The binder, a nanobody, covered a surface of helices and beta strands on its target, a large polyvalent protein associated domain-containing protein from Eubacteriales.

Target sequence: MSDIEEILAALTPKWFDRATVYTGSEGEFRYRFRREKETVSAAVYTRLCYEKAEDVEEREFPRDEQGVESLRQWVAERYQSFLSSNKG

Starting nanobody: QVQLQESGGGLVQAGGSLRLSCAASGTISSNSMMGWYRQAPGKERELVAGINRARTEAYADSVKGRFTISRDNAKNTVYLQMNSLKPEDTAVYYCAVIPFSDDPDEDDEDYWGQGTQVTVSS

Folding the sequences together gives this model.
């Protein structure tokens, strides 16, 4: 099972140039990115697939180095919120 | 120094399924994606699907929901399950190992397989 730090380290502008849709998970924490022309939309959720989940949080970021750094920070914050909620 | 062995291509009817495999020998950098590109006659080679060591999956819009990529890190092998195949999926599919990091200290060399033909008849 992958560490959240390993997941975040792979999120680079060059990575987002490779494809259009990106998906994965760390345990029950799930994430989806969609590359647009000048931005990347990031979504996090915990249940079902992206299309059916009711707890989706989404945010859009520029595709440049600074925007992708903000995306990484945002996902890290959401993961910490997920962990806090699941402690009980 | 990385060699890729592809398998699983062939001829199938529209709506059918195929499963591609690609095994890598040698050492693969942690900053690389493994996956498939495809090229149809008269078209440019395009990414189909990729997966990194953290198992984040990447897809072209045209195949999302129909194709699934997976990775066995212990075997350095990736698999592409292709469902609901359409005639427009007809192409030569190339396994690839491609860098995704801009780190100047990392090896940025691409590696490609020989390609395997996938033909989807109507």
């Amino acid at each position: 099972m992958s560490d959240i730090e390993e997941i975040l380290a792979a999120l680079t502008p060059k990575w987002f140039d490779r494809a259009t849709v990106y998906t994965g998970s760390e345990g029950e924490f799930r994430y989806r990115f969609r590359r647009e022309k000048e931005t990347v939309s990031a979504a996090v959720y915990t249940r079902l697939c992206y299309e059916k989940a009711e707890d989706v949080e989404e945010r859009e970021f520029p595709r440049d180095e600074q925007g992708v750094e903000s995306l990484r920070q945002w996902v890290a914050e959401r993961y910490q919120s997920f962990l806090s909620s699941n402690k009980g | 120094q990385v060699q890729l062995q592809e398998s699983g291509g062939g001829l199938v009817q529209a709506g059918g399924s195929l499963r591609l495999s690609c095994a890598a020998s040698g050492t693969i950098s942690s900053n690389s994606m493994m996956g498939w590109y495809r090229q149809a006659p008269g078209k440019e080679r395009e990414l189909v699907a990729g997966i990194n060591r953290a198992r984040t999956e990447a897809y072209a819009d045209s195949v999302k929901g129909r194709f699934t990529i997976s990775r066995d890190n212990a075997k350095n092998t990736v698999y592409l399950q292709m469902n609901s195949l359409k005639p427009e999926d007809t192409a030569v599919y190339y396994c690839a190992v491609i860098p995704f990091s801009d780190d100047p200290d990392e090896d940025d060399e691409d590696y490609w397989g020989q390609g395997t033909q996938v033909t989807v008849s109507s």

All structures and effects here came from a prediction model, and real binding may differ. Numbering is sequential along each chain, with no antibody scheme.

At the start, the binder's CDR2 loop paired backbone to backbone with the target strand from Thr20 to Thr23, while side chains from all three CDRs gathered around target Trp15. Each round mutated the working design, the best binder so far.

## Design 1: Leu56 and Phe59

Given Thr56 to Leu and Tyr59 to Phe in CDR2, the binder was expected to fall far short of the starting design. Leucine touched more of the target but lacked threonine's hydrogen bond to target Tyr31. Position 59 also lost its backbone bonds to target Thr20 and Val21, so the extra packing apparently made a poor trade.

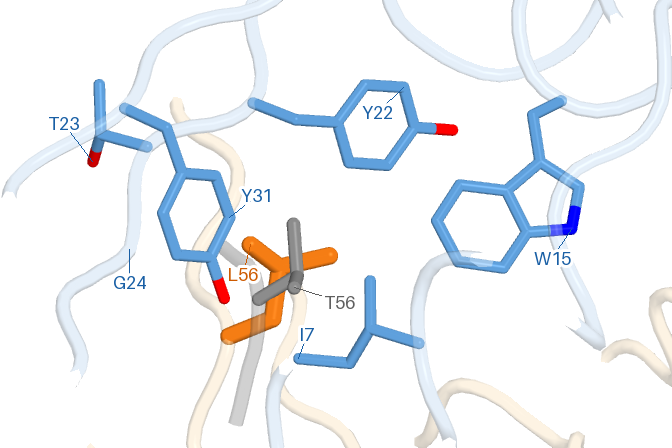
Thr56 to Leu near target Trp15, Tyr22 and Tyr31, with the old side chain gray, the new one orange and target residues blue. Throughout, dashed lines are the polar contacts of just the one model drawn; the text goes by what most predictions agree on, which may be fewer bonds.

## Design 2: Gly55 and Val98

Compared with the starting design, the binder carrying Arg55 to Gly in CDR2 and Ile98 to Val in CDR3 showed a predicted gain in affinity. Position 55 stayed peripheral, while valine packed against target Arg18, which isoleucine had only grazed. Glycine may also have eased the loop's turn. Both mutations entered the working design.

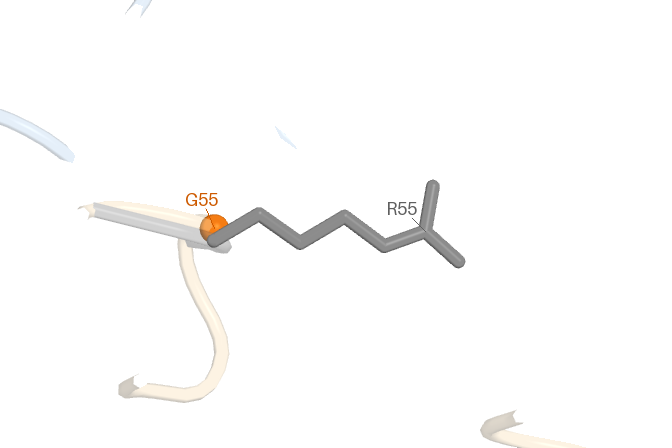
Arg55 to Gly, with no target residue close enough to draw.

## Design 3: Met100 and Lys102

With Phe100 to Met and Asp102 to Lys in CDR3, the binder was predicted to badly underperform the working design. Lysine gained a salt bridge to target Glu65. However, position 100 lost its packing on target Ala10 and its backbone bond with Trp15, and binder Pro99 let go of Arg18.

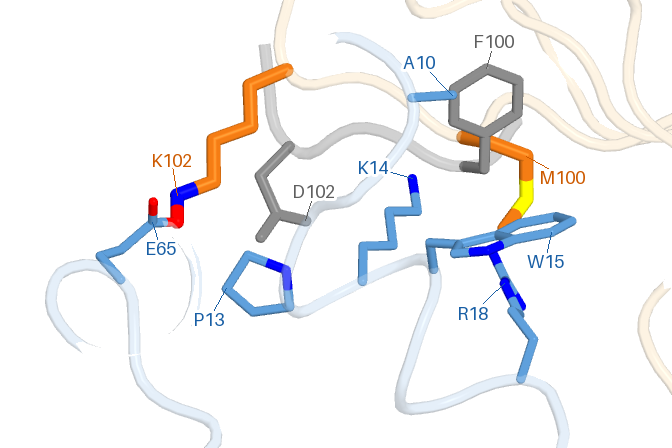
Phe100 to Met and Asp102 to Lys near target Lys14, Trp15, Arg18 and Glu65.

## Design 4: Tyr102

I'd call Asp102 to Tyr a heavy loser for predicted binding. Aspartate had only brushed target Lys14 and tyrosine found no steady partner, so the contacts explained little. Both replacements at 102 removed a negative charge near that lysine, which may have mattered.

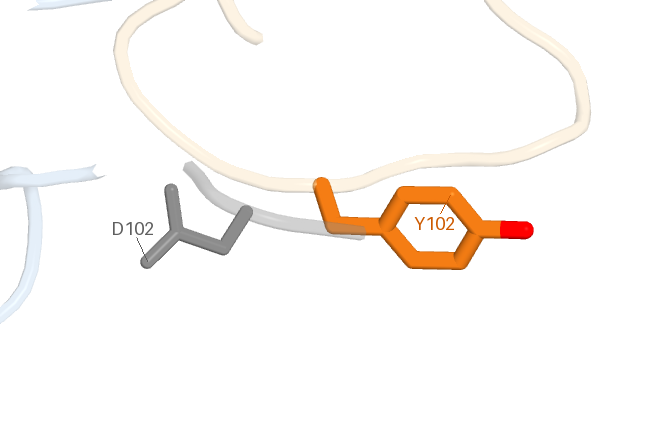
Asp102 to Tyr, with the old binder laid onto the new pose and no target residue close enough to draw.

## Design 5: Pro54

For Ala54 to Pro in CDR2, the model returned improved binding. Proline kept the packing on target Glu6 and Ile7, though the backbone bond to Ser2 disappeared, as did some CDR3 contacts. Its ring may have stiffened the loop in a useful shape. Pro54 joined the working design.

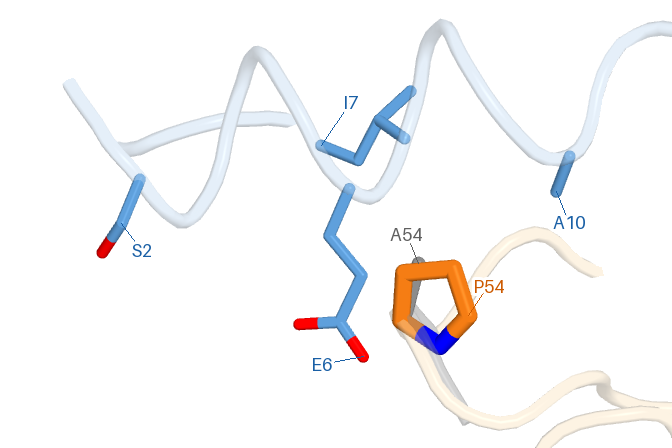
Ala54 to Pro beside target Ser2, Glu6, Ile7 and Ala10.

## Design 6: Tyr56 and Thr99

Given Thr56 to Tyr and Pro99 to Thr, binding was expected to fall far below the working design's. The binder took a different pose, with position 56 trading target Trp15 and Tyr31 for Glu6 and position 99 losing Arg18. Tyrosine was plausibly too big for threonine's niche.

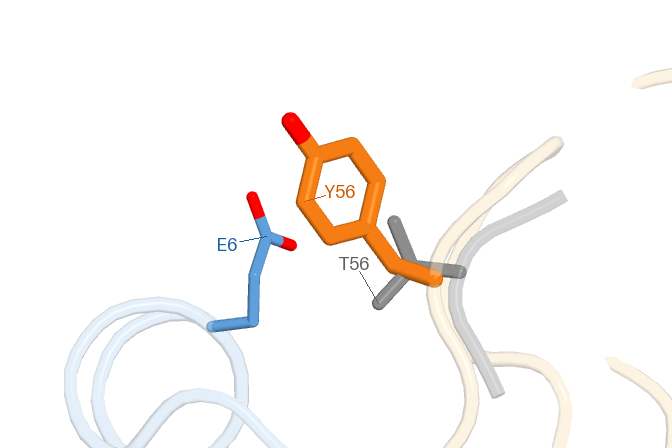
Thr56 to Tyr near target Glu6, with the old binder laid onto the new pose.

## Design 7: Tyr54 and Gly101

Against the working design, Pro54 to Tyr with Ser101 to Gly showed a large loss of predicted affinity. Proline had rested on target Glu6 and Ile7, and serine had skimmed Lys14. The model could not place the variant reliably, leaving the cause open, though both changes could loosen their loops.

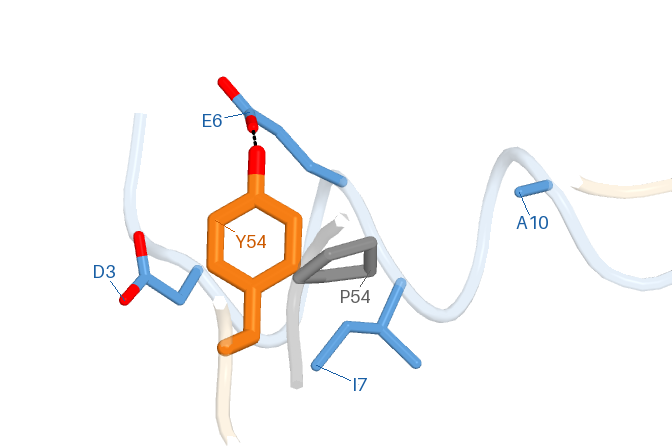
Pro54 to Tyr with target Asp3, Glu6, Ile7 and Ala10.

## Design 8: Asp52 and Ala101

With Asn52 to Asp and Ser101 to Ala, the binder was predicted to trail the working design badly. It docked differently, with alanine on target Ala10 and position 52 off Trp15. A negative charge may sit less comfortably against that ring than a neutral amide.

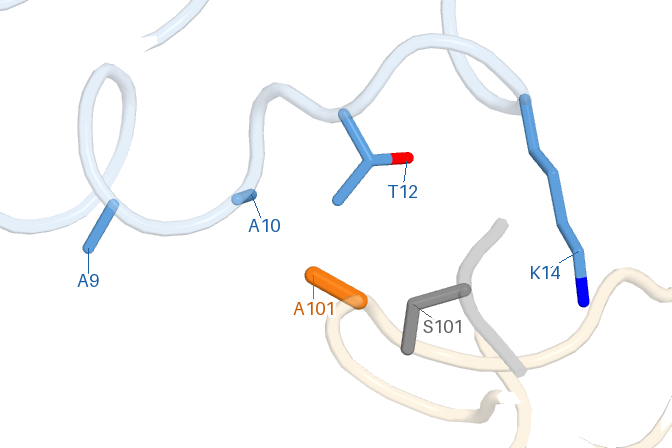
Ser101 to Ala near target Ala9, Ala10, Thr12 and Lys14.

## Design 9: Arg59

Tyr59 to Arg came out a loser for predicted binding. Arginine added a hydrogen bond to target Thr23 and kept the backbone bond to Val21, but lost the one to Thr20. Binder Lys64 also left Val21. Tyrosine's ring may have helped hold this stretch in place.

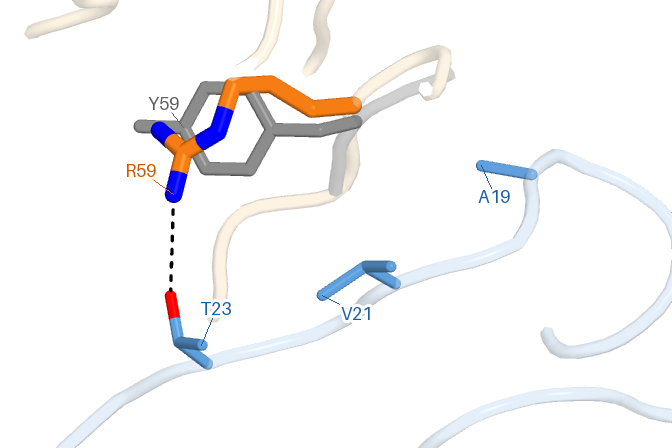
Tyr59 to Arg beside target Ala19, Val21 and Thr23.

## Design 10: His54 and Glu99

For Pro54 to His with Pro99 to Glu, the model returned essentially unaltered binding. Histidine still packed on target Glu6 and Ile7. Position 99 lost its backbone bond to target Arg18, but binder Tyr37 and Val98 engaged that arginine, perhaps compensating. The working design stayed as it was.

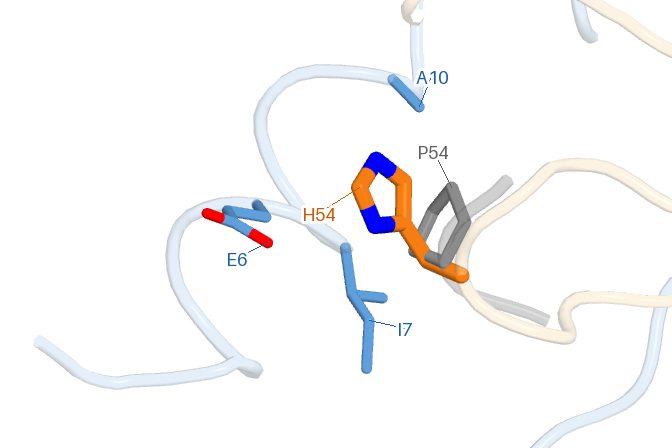
Pro54 to His against target Glu6, Ile7 and Ala10.

## Design 11: Gly52 and Val58

Given Asn52 to Gly and Ala58 to Val in CDR2, the variant was expected to bind far less well than the working design. Both positions left target Trp15 in a changed pose, and valine landed on Ile7. Glycine removed a packing side chain, while valine may have crowded alanine's spot against Trp15 and Tyr22.

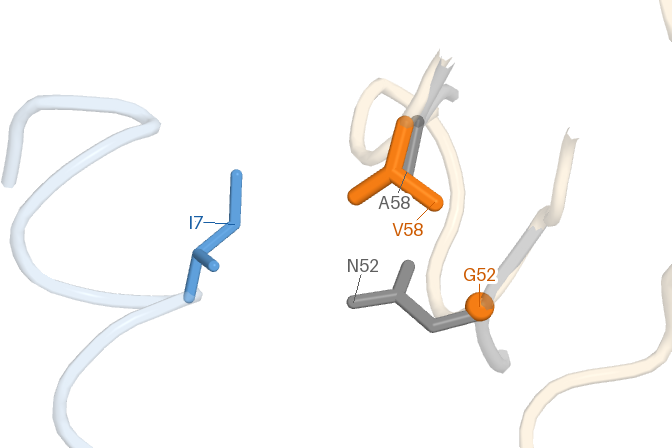
Ala58 to Val and Asn52 to Gly with target Ile7, the old binder laid onto the new pose.

## Design 12: Ile56 and Trp101

Relative to the working design, Thr56 to Ile with Ser101 to Trp showed a steep drop in predicted affinity. The pose shifted, putting isoleucine on target Asp3 and Glu6 and pulling binder Met33 and Asn52 off Trp15. Tryptophan found no lasting contact. Like leucine and tyrosine, isoleucine failed to keep the hydrogen bond to target Tyr31.

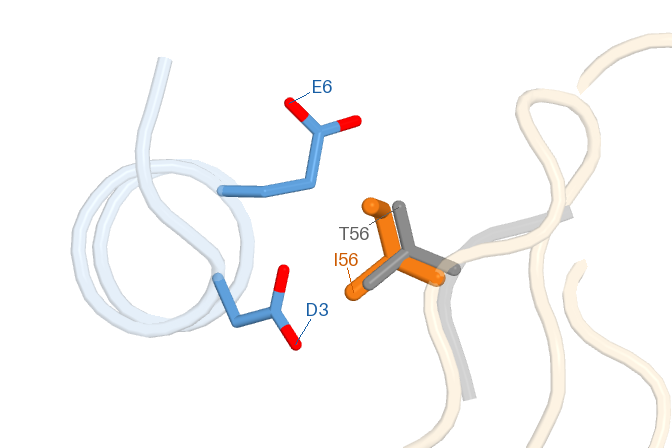
Thr56 to Ile near target Asp3 and Glu6, with the old binder laid onto the new pose.

## Design 13: Phe59 and Ile100

With Tyr59 to Phe and Phe100 to Ile, the binder was predicted to track the working design closely, and neither mutation was kept. Phe59 preserved the strand pairing, while Ile100 still packed on target Ala10 and Trp15. Tyrosine's hydroxyl thus looked dispensable, making Leu56 the likelier culprit in design 1.

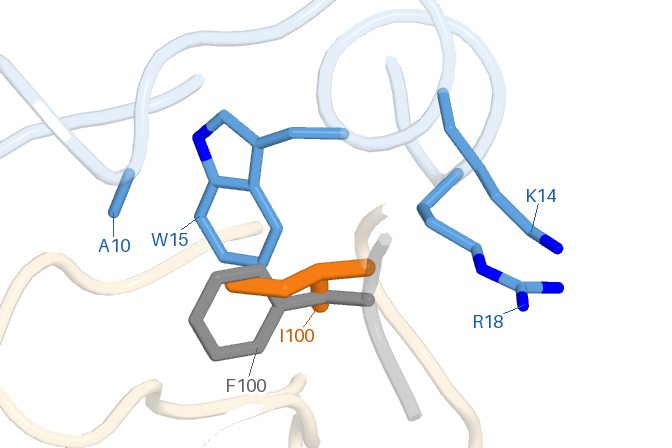
Phe100 to Ile near target Ala10, Lys14, Trp15 and Arg18.

## Design 14: Asn59

I'd rate Tyr59 to Asn a loser for predicted binding. As with arginine, the backbone bond to target Thr20 vanished and binder Lys64 came off Val21. The repeat suggested that an aromatic side chain supports the pairing, even though the backbone makes the bonds.

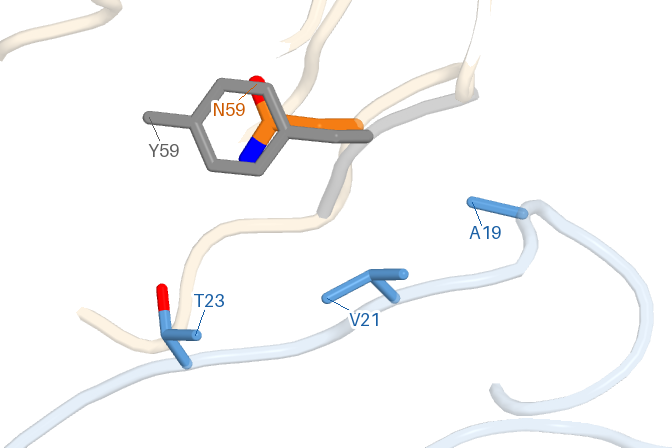
Tyr59 to Asn beside target Ala19, Val21 and Thr23.

## Design 15: Leu100 and Leu104

For Phe100 to Leu with Pro104 to Leu in CDR3, the model returned improved binding. Leu100 stayed on target Trp15 and exchanged Ala10 for Arg18, while position 104 had no steady contact before or after. Binder Arg53 gained packing on target Glu6, and binder Glu57 a hydrogen bond to Thr23. Both leucines entered the working design.

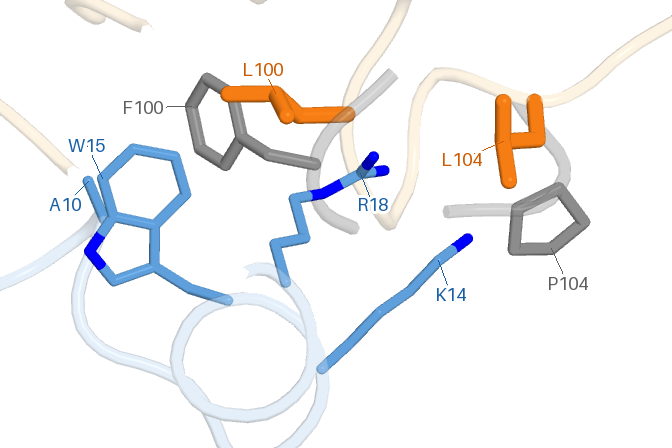
Phe100 to Leu and Pro104 to Leu, with target Ala10, Lys14, Trp15 and Arg18.

## Design 16: Ile98 and Phe100

Given Val98 to Ile and Leu100 to Phe, both reversions, the variant was expected to fall short of the working design. Phenylalanine returned to target Ala10 and left Arg18, which position 98 merely grazed either way. Since Leu104 remained, at least one of Val98 and Leu100 seemed to matter.

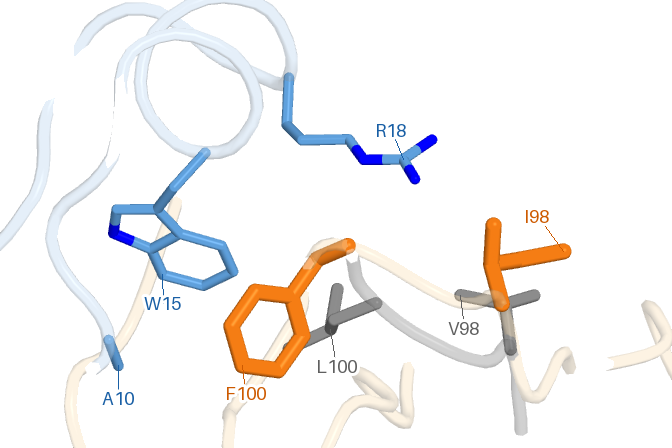
Leu100 to Phe and Val98 to Ile near target Ala10, Trp15 and Arg18.

## Design 17: Trp54 and Met59

Compared with the working design, Pro54 to Trp with Tyr59 to Met showed a large loss of predicted affinity. Tryptophan reached target Ala10, but binder Arg53 lost its salt bridge to Glu6. Methionine, like the other nonaromatic residues at 59, dropped the backbone bond to target Thr20.

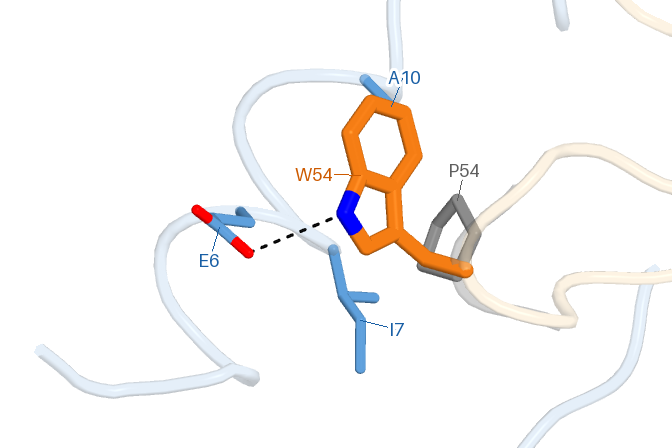
Pro54 to Trp against target Glu6, Ile7 and Ala10.

## Design 18: Tyr57 and Ser98

With Glu57 to Tyr and Val98 to Ser, the binder was predicted to lag far behind the working design. Glutamate had held target Thr23 through both backbone pairing and a further hydrogen bond, while valine had sat lightly by Arg18. No trustworthy pose emerged, so the cause remained unclear.

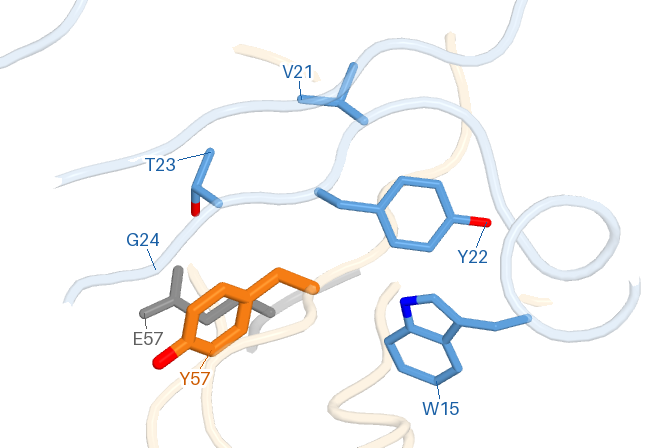
Glu57 to Tyr near target Val21, Tyr22 and Thr23, with the variant laid onto the earlier design's pose.

## Design 19: Gly52 and Val100

I'd call Asn52 to Gly with Leu100 to Val a heavy loser for predicted binding. Both original side chains had packed on target Trp15, and shortening them may have left it poorly covered. The pose was too uncertain to confirm that.

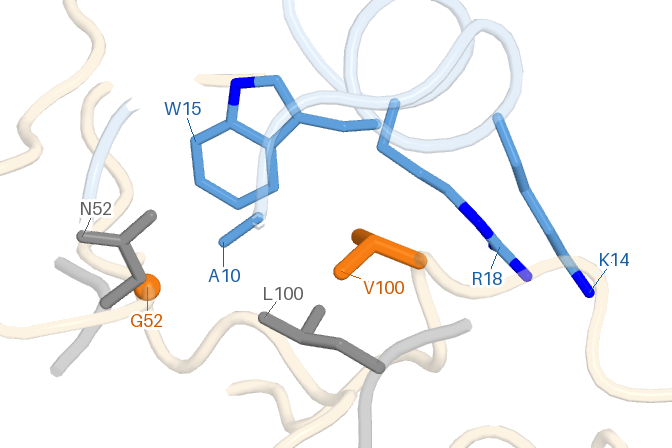
Leu100 to Val and Asn52 to Gly near target Ala10, Lys14, Trp15 and Arg18.

## What the target wants

Design 15 was the best overall, carrying Ala54 to Pro, Arg55 to Gly, Ile98 to Val, Phe100 to Leu and Pro104 to Leu. It had a confidently modelled interface and far better predicted binding than the start.

Final nanobody: QVQLQESGGGLVQAGGSLRLSCAASGTISSNSMMGWYRQAPGKERELVAGINRPGTEAYADSVKGRFTISRDNAKNTVYLQMNSLKPEDTAVYYCAVVPLSDDLDEDDEDYWGQGTQVTVSS

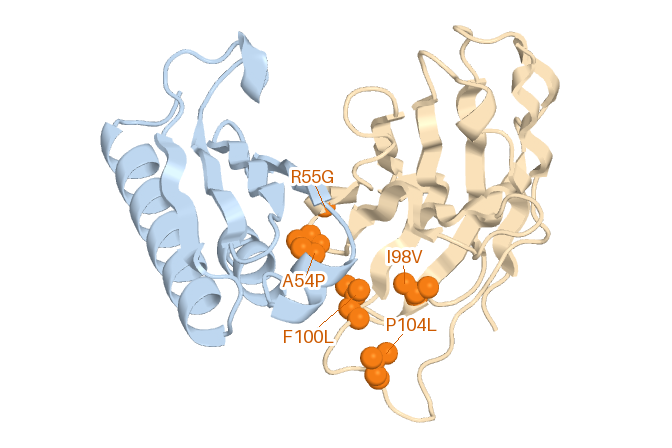
The final complex, target pale blue and binder pale orange, with side chains changed from the start as orange spheres.

The predictions favored a snug fit around target Trp15, supplied by binder Met33, Asn52, Thr56, Ala58 and Leu100. That meant a neutral amide at 52, a small hydroxyl-bearing residue at 56 to reach target Tyr31, a small residue at 58 and a sizeable hydrophobic one at 100. Most of these preferences rested on paired mutations and remain tentative.

They also favored intact pairing with the target strand, through Glu57 and an aromatic residue at 59, with binder Asp61 bridging to target Arg34. Against target Glu6 and Ile7, proline suited position 54, beside a salt bridge from binder Arg53.

The changes to avoid, by these predictions, were bulkier residues at 56, nonaromatic ones at 59, and losing Asn52 or Asp102. New contacts were a poor guide when they came at the expense of the Trp15 cluster or the strand pairing.